The target, a DUF3768 domain-containing protein from uncultured Tateyamaria sp.: MPDKATQIIQDANDRFRRGEPGILGQIVLTLGIAGTLEETGGAPLDVIAIVQAFDTFTEDDGPYGTHEFGSFQFAGEACFWKIDLYDNRLECGSPEATDLSKTTRVLTIMLASEY

The starting nanobody: DVQLVESGGGLVQPGGSLRLSCAASGRISSNNGMGWFRQAPGKEREFVVAIIGGRTIRDAVSLEGRFTISRDNAKNTVYLQINSLRPEDTAVYYCASLSNVIYNGGRLRYVPEYWGQGTLVTVSS

Structure prediction before any mutation:
């Protein structure tokens, strides 16, 4: 079983990825994803909804079980998403990853070729 | 680093057209994203249009399709065609390389990495 800190971080990551309110963060789409959306006539919510619904975590997706990374398919392209935990100025890693008030999350969605 | 040099600005009459150029030097990322921004007097710099990989990405409906971006890879140059010019289009126009896109509240915001020096477009009354 993951320890308490891991469970806290995992829960916050899942809630943020699913778009629940109350978790500081932002969503970043790479230029590769933006280009794919334009090519297919899709909207940003098309790819974001896939990431929101993601539930197929494996040990290869993260070394500590925090639900911080995943792979998926979109528009025939291999893609990744990841969550990075920063301080509230987006300058350094979070000073305390279990403290939501001191942590700002960045969910990045990218083509696998951009990783 | 990438250097971007805009040209083609000048004084034009309302209803006219103008083509701006942006010559790039140095290495551009494999994502190959470029955009045009503008800054009117007393206002903040705003996004106009972008091209990613060869596909045009446009800003909000307020620009009414009057701004068209294109790319000539052989010359490493990006163009902005401005049609049906209005006095409100008077601004310094900047070319920028792009790094990523932030999604916020249903809107996309293109993030510039390197900027050109700007070229002034003045639309007379």
């Amino acid at each position: 079983m993951p320890d308490k800190a891991t469970q806290i971080i995992q829960d916050a990551n899942d809630r943020f990825r699913r778009g629940e309110p109350g978790i500081l963060g932002q969503i970043v789409l790479t230029l590769g994803i933006a280009g794919t959306l334009e090519e297919t006539g899709g909207a940003p919510l098309d790819v974001i909804a896939i990431v929101q619904a993601f539930d197929t975590f494996t040990e290869d997706d993260g070394p500590y079980g925090t639900h911080e990374f995943g792979s998926f398919q979109f528009a025939g392209e291999a893609c990744f998403w990841k969550i990075d935990l920063y301080d509230n100025r987006l300058e350094c890693g979070s000073p305390e990853a279990t403290d939501l008030s001191k942590t700002t999350r960045v969910l990045t969605i990218m083509l696998a070729s951009e990783y | 680093d990438v250097q971007l040099v805009e040209s083609g600005g000048g004084l034009v009459q309302p209803g006219g057209s103008l083509r701006l150029s942006c010559a790039a030097s140095g290495r551009i990322s494999s994502n190959n994203g470029m955009g045009w921004f503008r800054q009117a007097p007393g206002k903040e710099r705003e996004f106009v249009v972008a091209i990613i990989g060869g596909r045009t990405i446009r800003d909000a409906v307020s620009l009414e399709g009057r701004f068209t971006i294109s790319r000539d890879n052989a010359k490493n140059t990006v163009y902005l065609q401005i049609n049906s010019l209005r006095p409100e289009d008077t601004a310094v126009y900047y070319c920028a390389s792009l790094s990523n896109v932030i999604y916020n509240g249903g809107r996309l915001r293109y993030v510039p990495e390197y900027w050109g020096q700007g070229t002034l477009v003045t639309v007379s009354s």

The site comprised a stretch of target strand (Q26 to L29), the loop residue T30, and helical residues L31, A34, G35, E38, E39, P44, L45 and I48. Numbering is sequential along each chain, with no antibody scheme. Nothing was measured in a lab: every structure and every effect here was computed.

At the start, the binder's CDR3 lay along that strand, with V101 and Y103 making backbone hydrogen bonds to target L29 and I27. Binder N31, I52 and L98 gathered around target L31, and N31 also hydrogen-bonded to target E114. In CDR2, R55 formed a salt bridge with target E39, and I57 rested against target E38. Each variant changed the binder and was compared with the reference, meaning the best design up to that point.

The variant with G33->N, T56->N and S99->G was predicted to associate far less readily than the starting design. The old residues had only grazed the target, G33 and S99 at L31 and T56 at E38, and the variant had no reliable pose. Removing one glycine and adding another could have altered the loop conformations, but the three changes could not be separated.

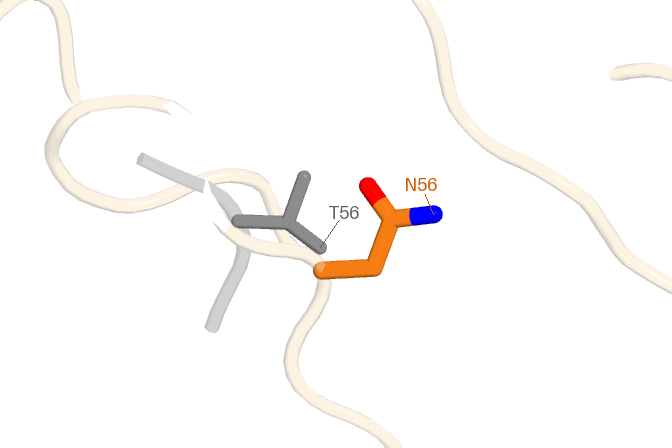
T56->N, with no target residue near enough to draw; close-ups show the old side chain in gray, the new one in orange and target residues in blue. Only one of the repeated predictions is pictured each time, with dashes for its possible hydrogen bonds; some don't hold up in repeat predictions, and the text doesn't count them.

L98->M was predicted to weaken binding sharply. The leucine had packed against target L31, and with methionine the complex could not be placed with confidence. Both are hydrophobic, so leucine's compact, branched shape may have mattered more than greasiness alone.

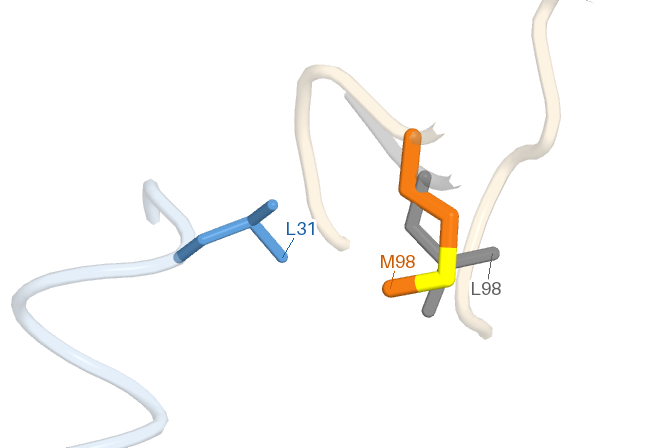
L98->M beside target L31.

With I52->M, I57->Y and I102->L together, the modelled interaction was strongly disfavoured. I52 had leaned on target L31 and I57 on target E38, while I102 skimmed target Q26, I27 and V28. No dependable pose remained. All three changes removed a beta-branched side chain, though any one of them might have caused the loss.

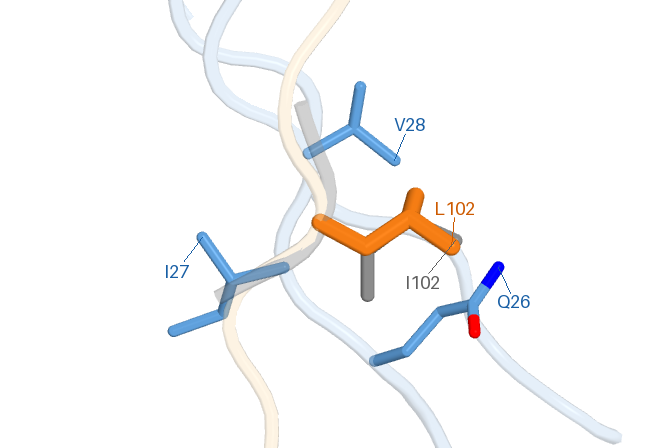
I102->L with target Q26, I27 and V28.

S99->K looked like an upgrade in the prediction and became the reference. Serine had only brushed target L31, and lysine did the same, so the contacts did not explain the gain. A positive charge might suit this acidic target, but no new salt bridge appeared.

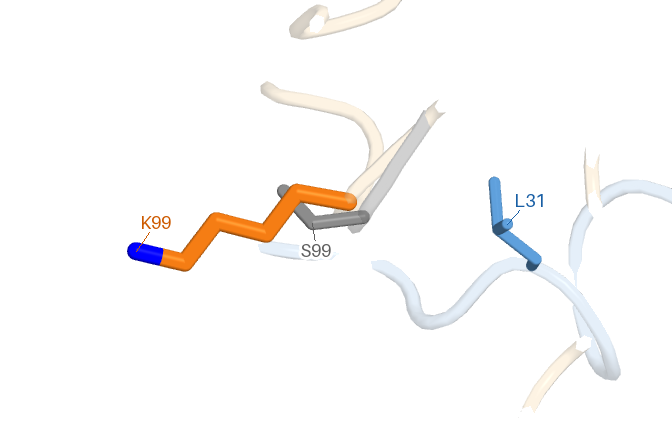
S99->K next to target L31.

The Y110->K variant was predicted to associate much less readily than the reference. The tyrosine had no consistent target contact, yet replacing it left no trustworthy pose. Its ring may have helped hold CDR3 in shape, a job a flexible, charged side chain would do poorly.

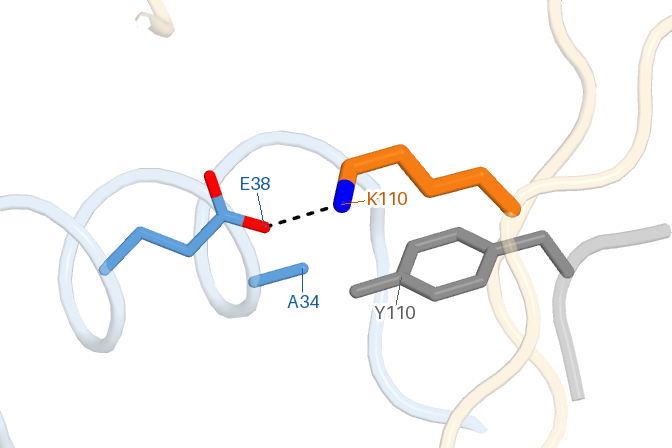
Y110->K with target A34 and E38.

V101->A was predicted to strengthen binding and was carried forward alongside K99. Valine had both packed on target L29 and hydrogen-bonded to its backbone. Alanine kept the hydrogen bond and gave up the packing, while binder L108 picked up a contact with target L29. The smaller side chain probably let the loop settle more comfortably against the strand.

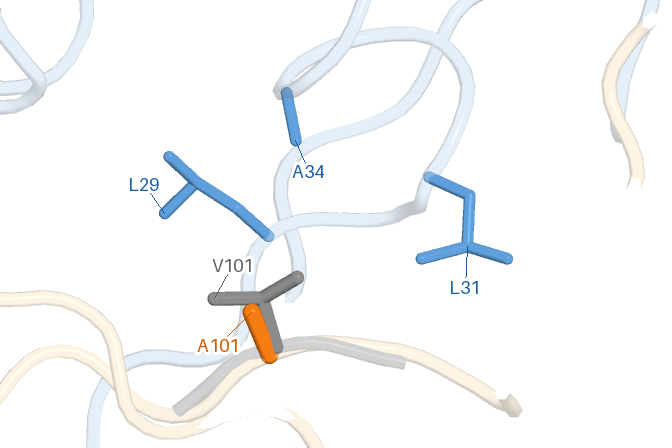
V101->A among target L29, L31 and A34.

Under N32->Q, the computed interaction was essentially unaffected, so the reference stood. Asparagine had lightly touched target L31, and the longer glutamine made no lasting contact. That light touch apparently contributed little.

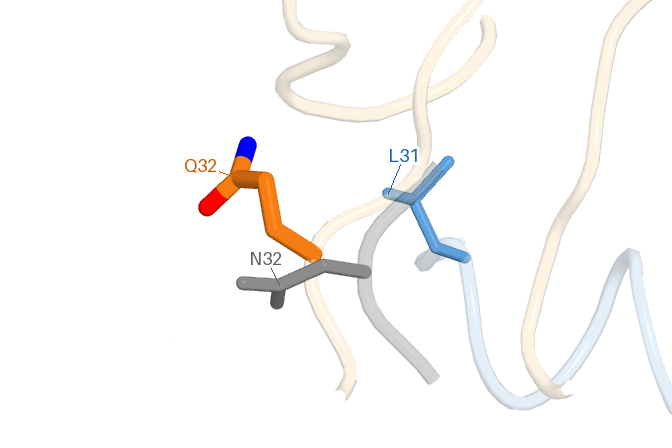
N32->Q near target L31.

T56->K looked like a wash computationally and was not kept. Threonine and lysine each just grazed target E38. A lysine near a glutamate might seem promising, but no salt bridge formed, and an exposed charge can be equally well satisfied by water.

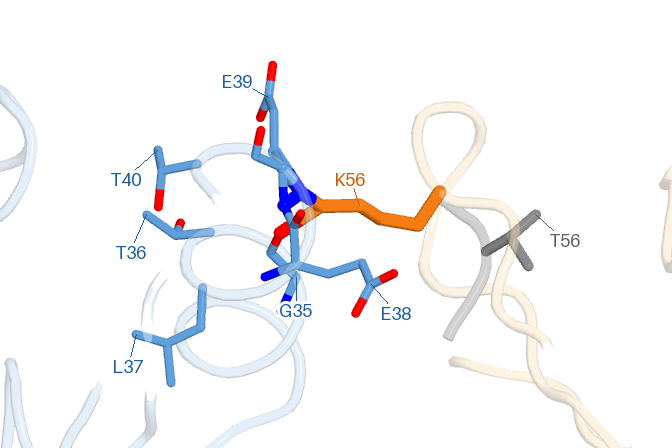
T56->K by target G35 through T40, including E38 and E39, with the old binder laid onto the new pose.

The variant combining I57->S, K99->T and N100->P was predicted to associate far less readily. Serine lost the isoleucine's contact with target E38, threonine brushed target L31 as lysine had, and position 100 moved its packing from target V28 to T30. Proline restricts the backbone and may have distorted the segment pairing with the strand. However, the variant also discarded the helpful K99, so proline could not be singled out.

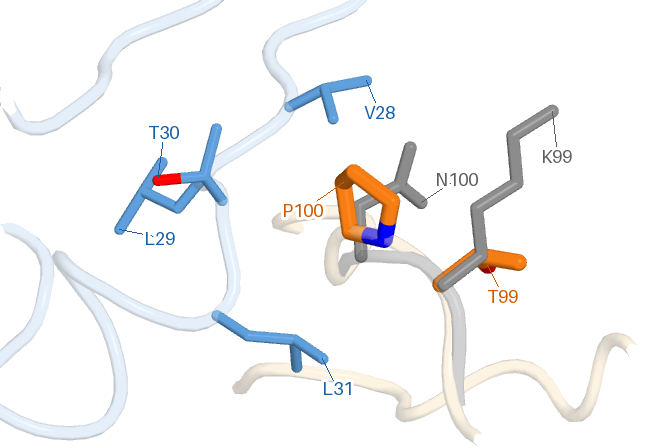
N100->P and K99->T along target V28, L29, T30 and L31.

T56->N on its own was predicted to leave binding about unchanged, and T56 stayed. Asparagine kept the same marginal contact with target E38. This suggested that G33->N or S99->G had been the trouble in the first variant, although the background had changed since then.

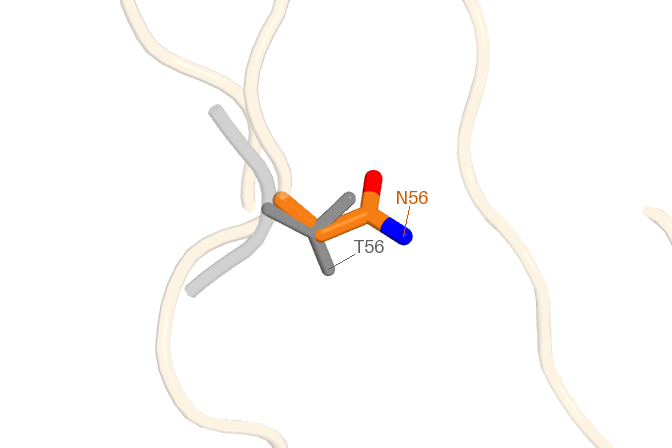
T56->N, with no target residue within drawing distance.

With N31->D, G33->P and I57->V, the modelled interaction was disfavoured. Binder position 31 lost what had by then become a faint touch on target L31, proline packed on that leucine more closely than glycine had, and valine retained the contact with target E38. Proline's backbone constraint or the new negative charge could have outweighed the added packing, but neither was tested alone.

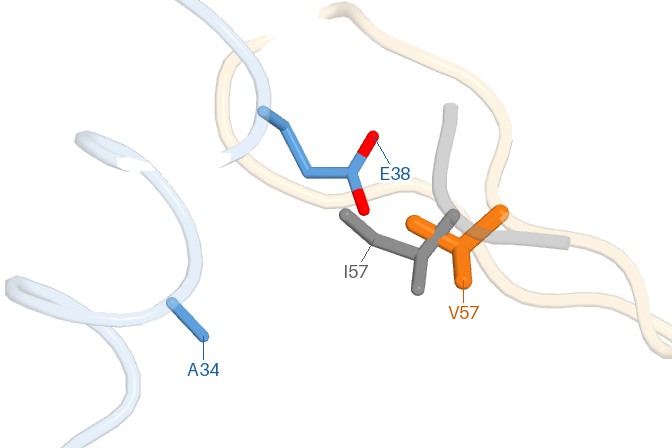
I57->V facing target A34 and E38.

L108->F looked like a major downgrade in the prediction. Leucine had packed against both target L29 and P44, and phenylalanine gave no convincing pose. A broad, rigid ring was probably too much for a space that an aliphatic side chain already filled.

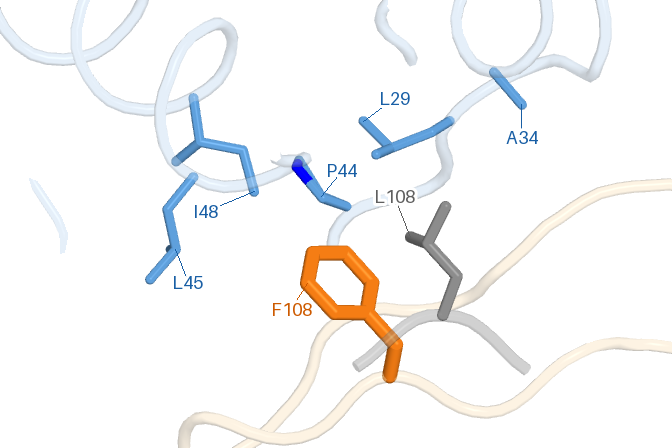
L108->F amid target L29, A34, P44, L45 and I48.

The Y103->V variant was predicted to associate about as readily as the reference, which kept its tyrosine. Valine preserved the backbone hydrogen bond to target I27 and the packing on target I27 and I48, while trading target P44 for L29. Binder N31 also regained its hydrogen bond to target E114. The ring seemed dispensable, perhaps because valine is also hydrophobic and well suited to a strand.

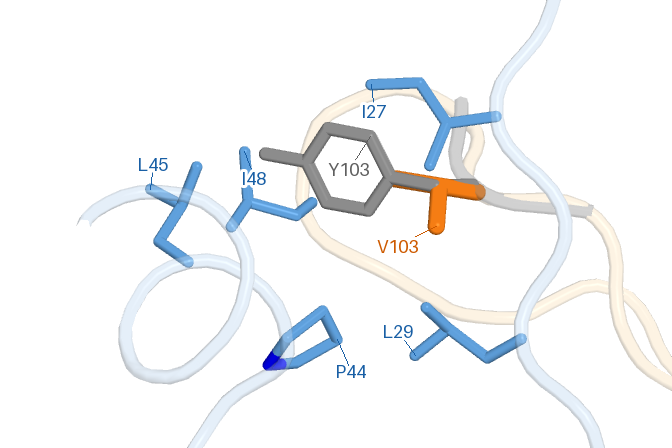
Y103->V with target I27, L29, P44, L45 and I48.

L98->Y was predicted to weaken binding. Tyrosine only skimmed target L31, where leucine had packed, and binder I57 lost its contact with target E38. Binder R55 gained a salt bridge to target E38 and binder K99 a backbone hydrogen bond to target L31, but these evidently did not compensate. As with methionine, the likely problem was a poorer fit against the target leucine.

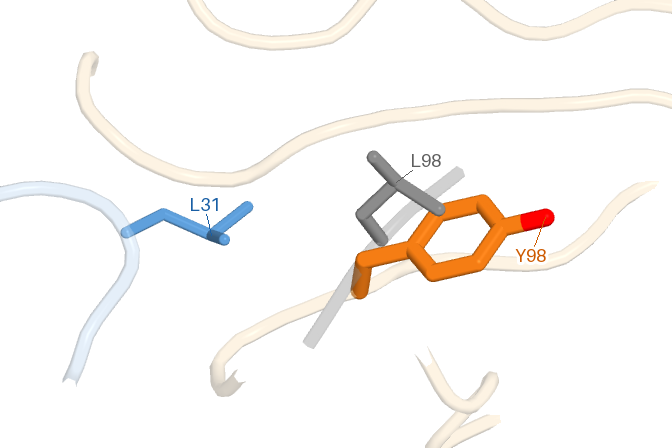
L98->Y alongside target L31.

Under R55->G, the computed interaction was roughly unaffected, and the reference stayed put. Arginine had packed on target E38 and E39 and formed a salt bridge with E39, and glycine retained none of this. The charge pair was apparently worth little, perhaps because the cost of stripping away water and fixing a long side chain offset the attraction.

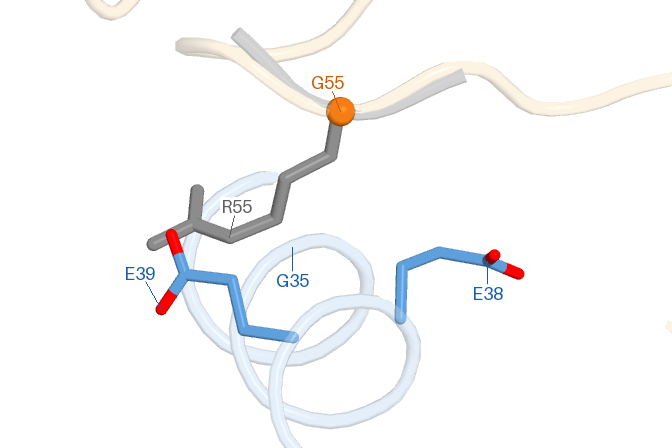
R55->G opposite target G35, E38 and E39.

A101->P looked like a downgrade when modelled. Proline kept a backbone hydrogen bond with target L29 and added packing on target L29 and L31. Binder N100 gained packing on target T30 and a hydrogen bond to the backbone of target L31, and binder L108 reached target A34. Despite these additions, proline's ring may have crowded or strained the strand pairing, especially as it leaves no backbone NH to donate.

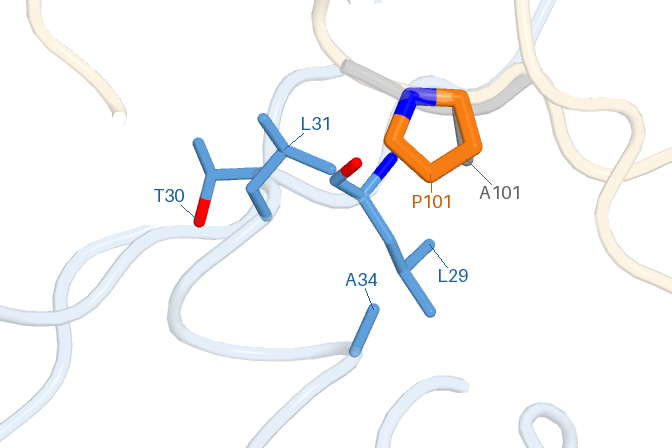
A101->P with target L29, T30, L31 and A34.

The variant carrying N32->D, R55->I and I57->A was predicted to associate more readily, and it became the reference. Aspartate grazed target L31 as asparagine had. Isoleucine packed on target E38 and E39 without the salt bridge, alanine still contacted target E38, and binder I52 gained packing on target A34 and G35. Shorter CDR2 side chains may have let the loop approach the helix, where alanine and glycine leave room for close contact. The credit belonged to the three changes as a set.

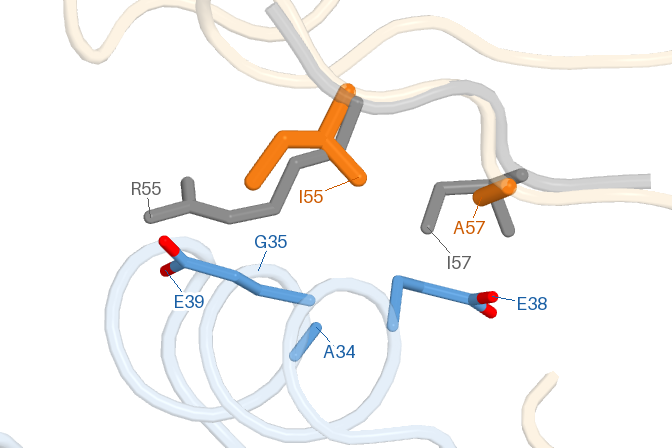
R55->I and I57->A against target A34, G35, E38 and E39.

A101->L was predicted to weaken binding and was dropped. Leucine kept the backbone hydrogen bond with target L29 and reached target A34, and binder I102 gained packing on target Q26. However, binder I52, L98 and L108 lost their packing on target G35, L31 and L29, respectively. The extra bulk probably wedged those neighbours away, consistent with alanine also outperforming valine and proline here.

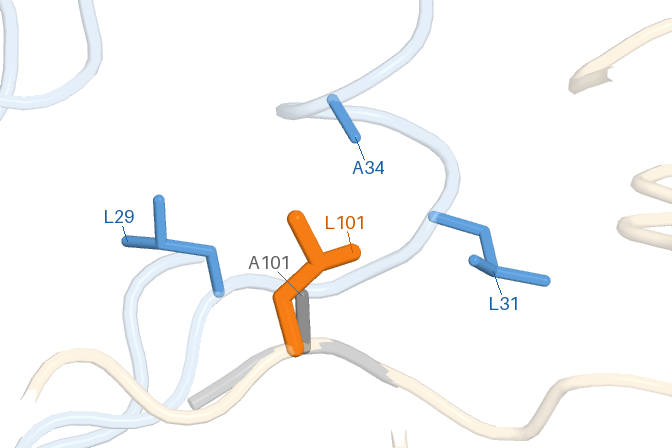
A101->L surrounded by target L29, L31 and A34.

The best design overall carried N32->D, R55->I, I57->A, S99->K and V101->A. It was predicted to bind far better than the start, with a confidently modelled interface.

Its sequence: DVQLVESGGGLVQPGGSLRLSCAASGRISSNDGMGWFRQAPGKEREFVVAIIGGITARDAVSLEGRFTISRDNAKNTVYLQINSLRPEDTAVYYCASLKNAIYNGGRLRYVPEYWGQGTLVTVSS

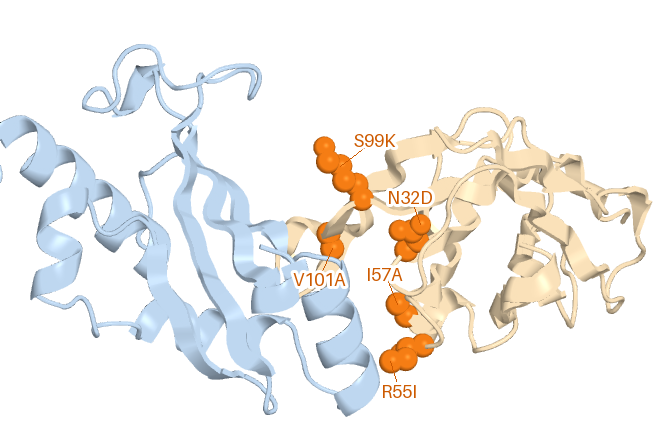
The whole final complex, with the target in pale blue, the binder in pale orange and side chains that differ from the start as orange spheres.

For this target, the predictions favoured a CDR3 that paired with the strand, through backbone hydrogen bonds from binder positions 101 and 103 to target L29 and I27, with binder N100 resting on target V28. Position 101 did best with a small side chain, alanine, while 103 accepted either tyrosine or valine against target I27 and I48. Leucine was preferred at binder 98, against target L31, and at 108, against target L29 and P44. Lysine was favoured at 99 for reasons the contacts left open, and tyrosine at 110, which packed on target L31 in the final model.

Along the helix, the predictions favoured nonpolar CDR2 side chains: I52 on target A34 and G35, I55 on target E38 and E39, and A57 on target E38, though the last two were only tested together and with D32. The salt bridge from position 55 was dispensable, and positions 32 and 56 tolerated the polar swaps tried. The things to avoid were extra bulk or proline at 101, methionine or tyrosine at 98, phenylalanine at 108 and lysine at 110. Added contacts were not enough when they came at the apparent expense of the close fit around target L29 and L31.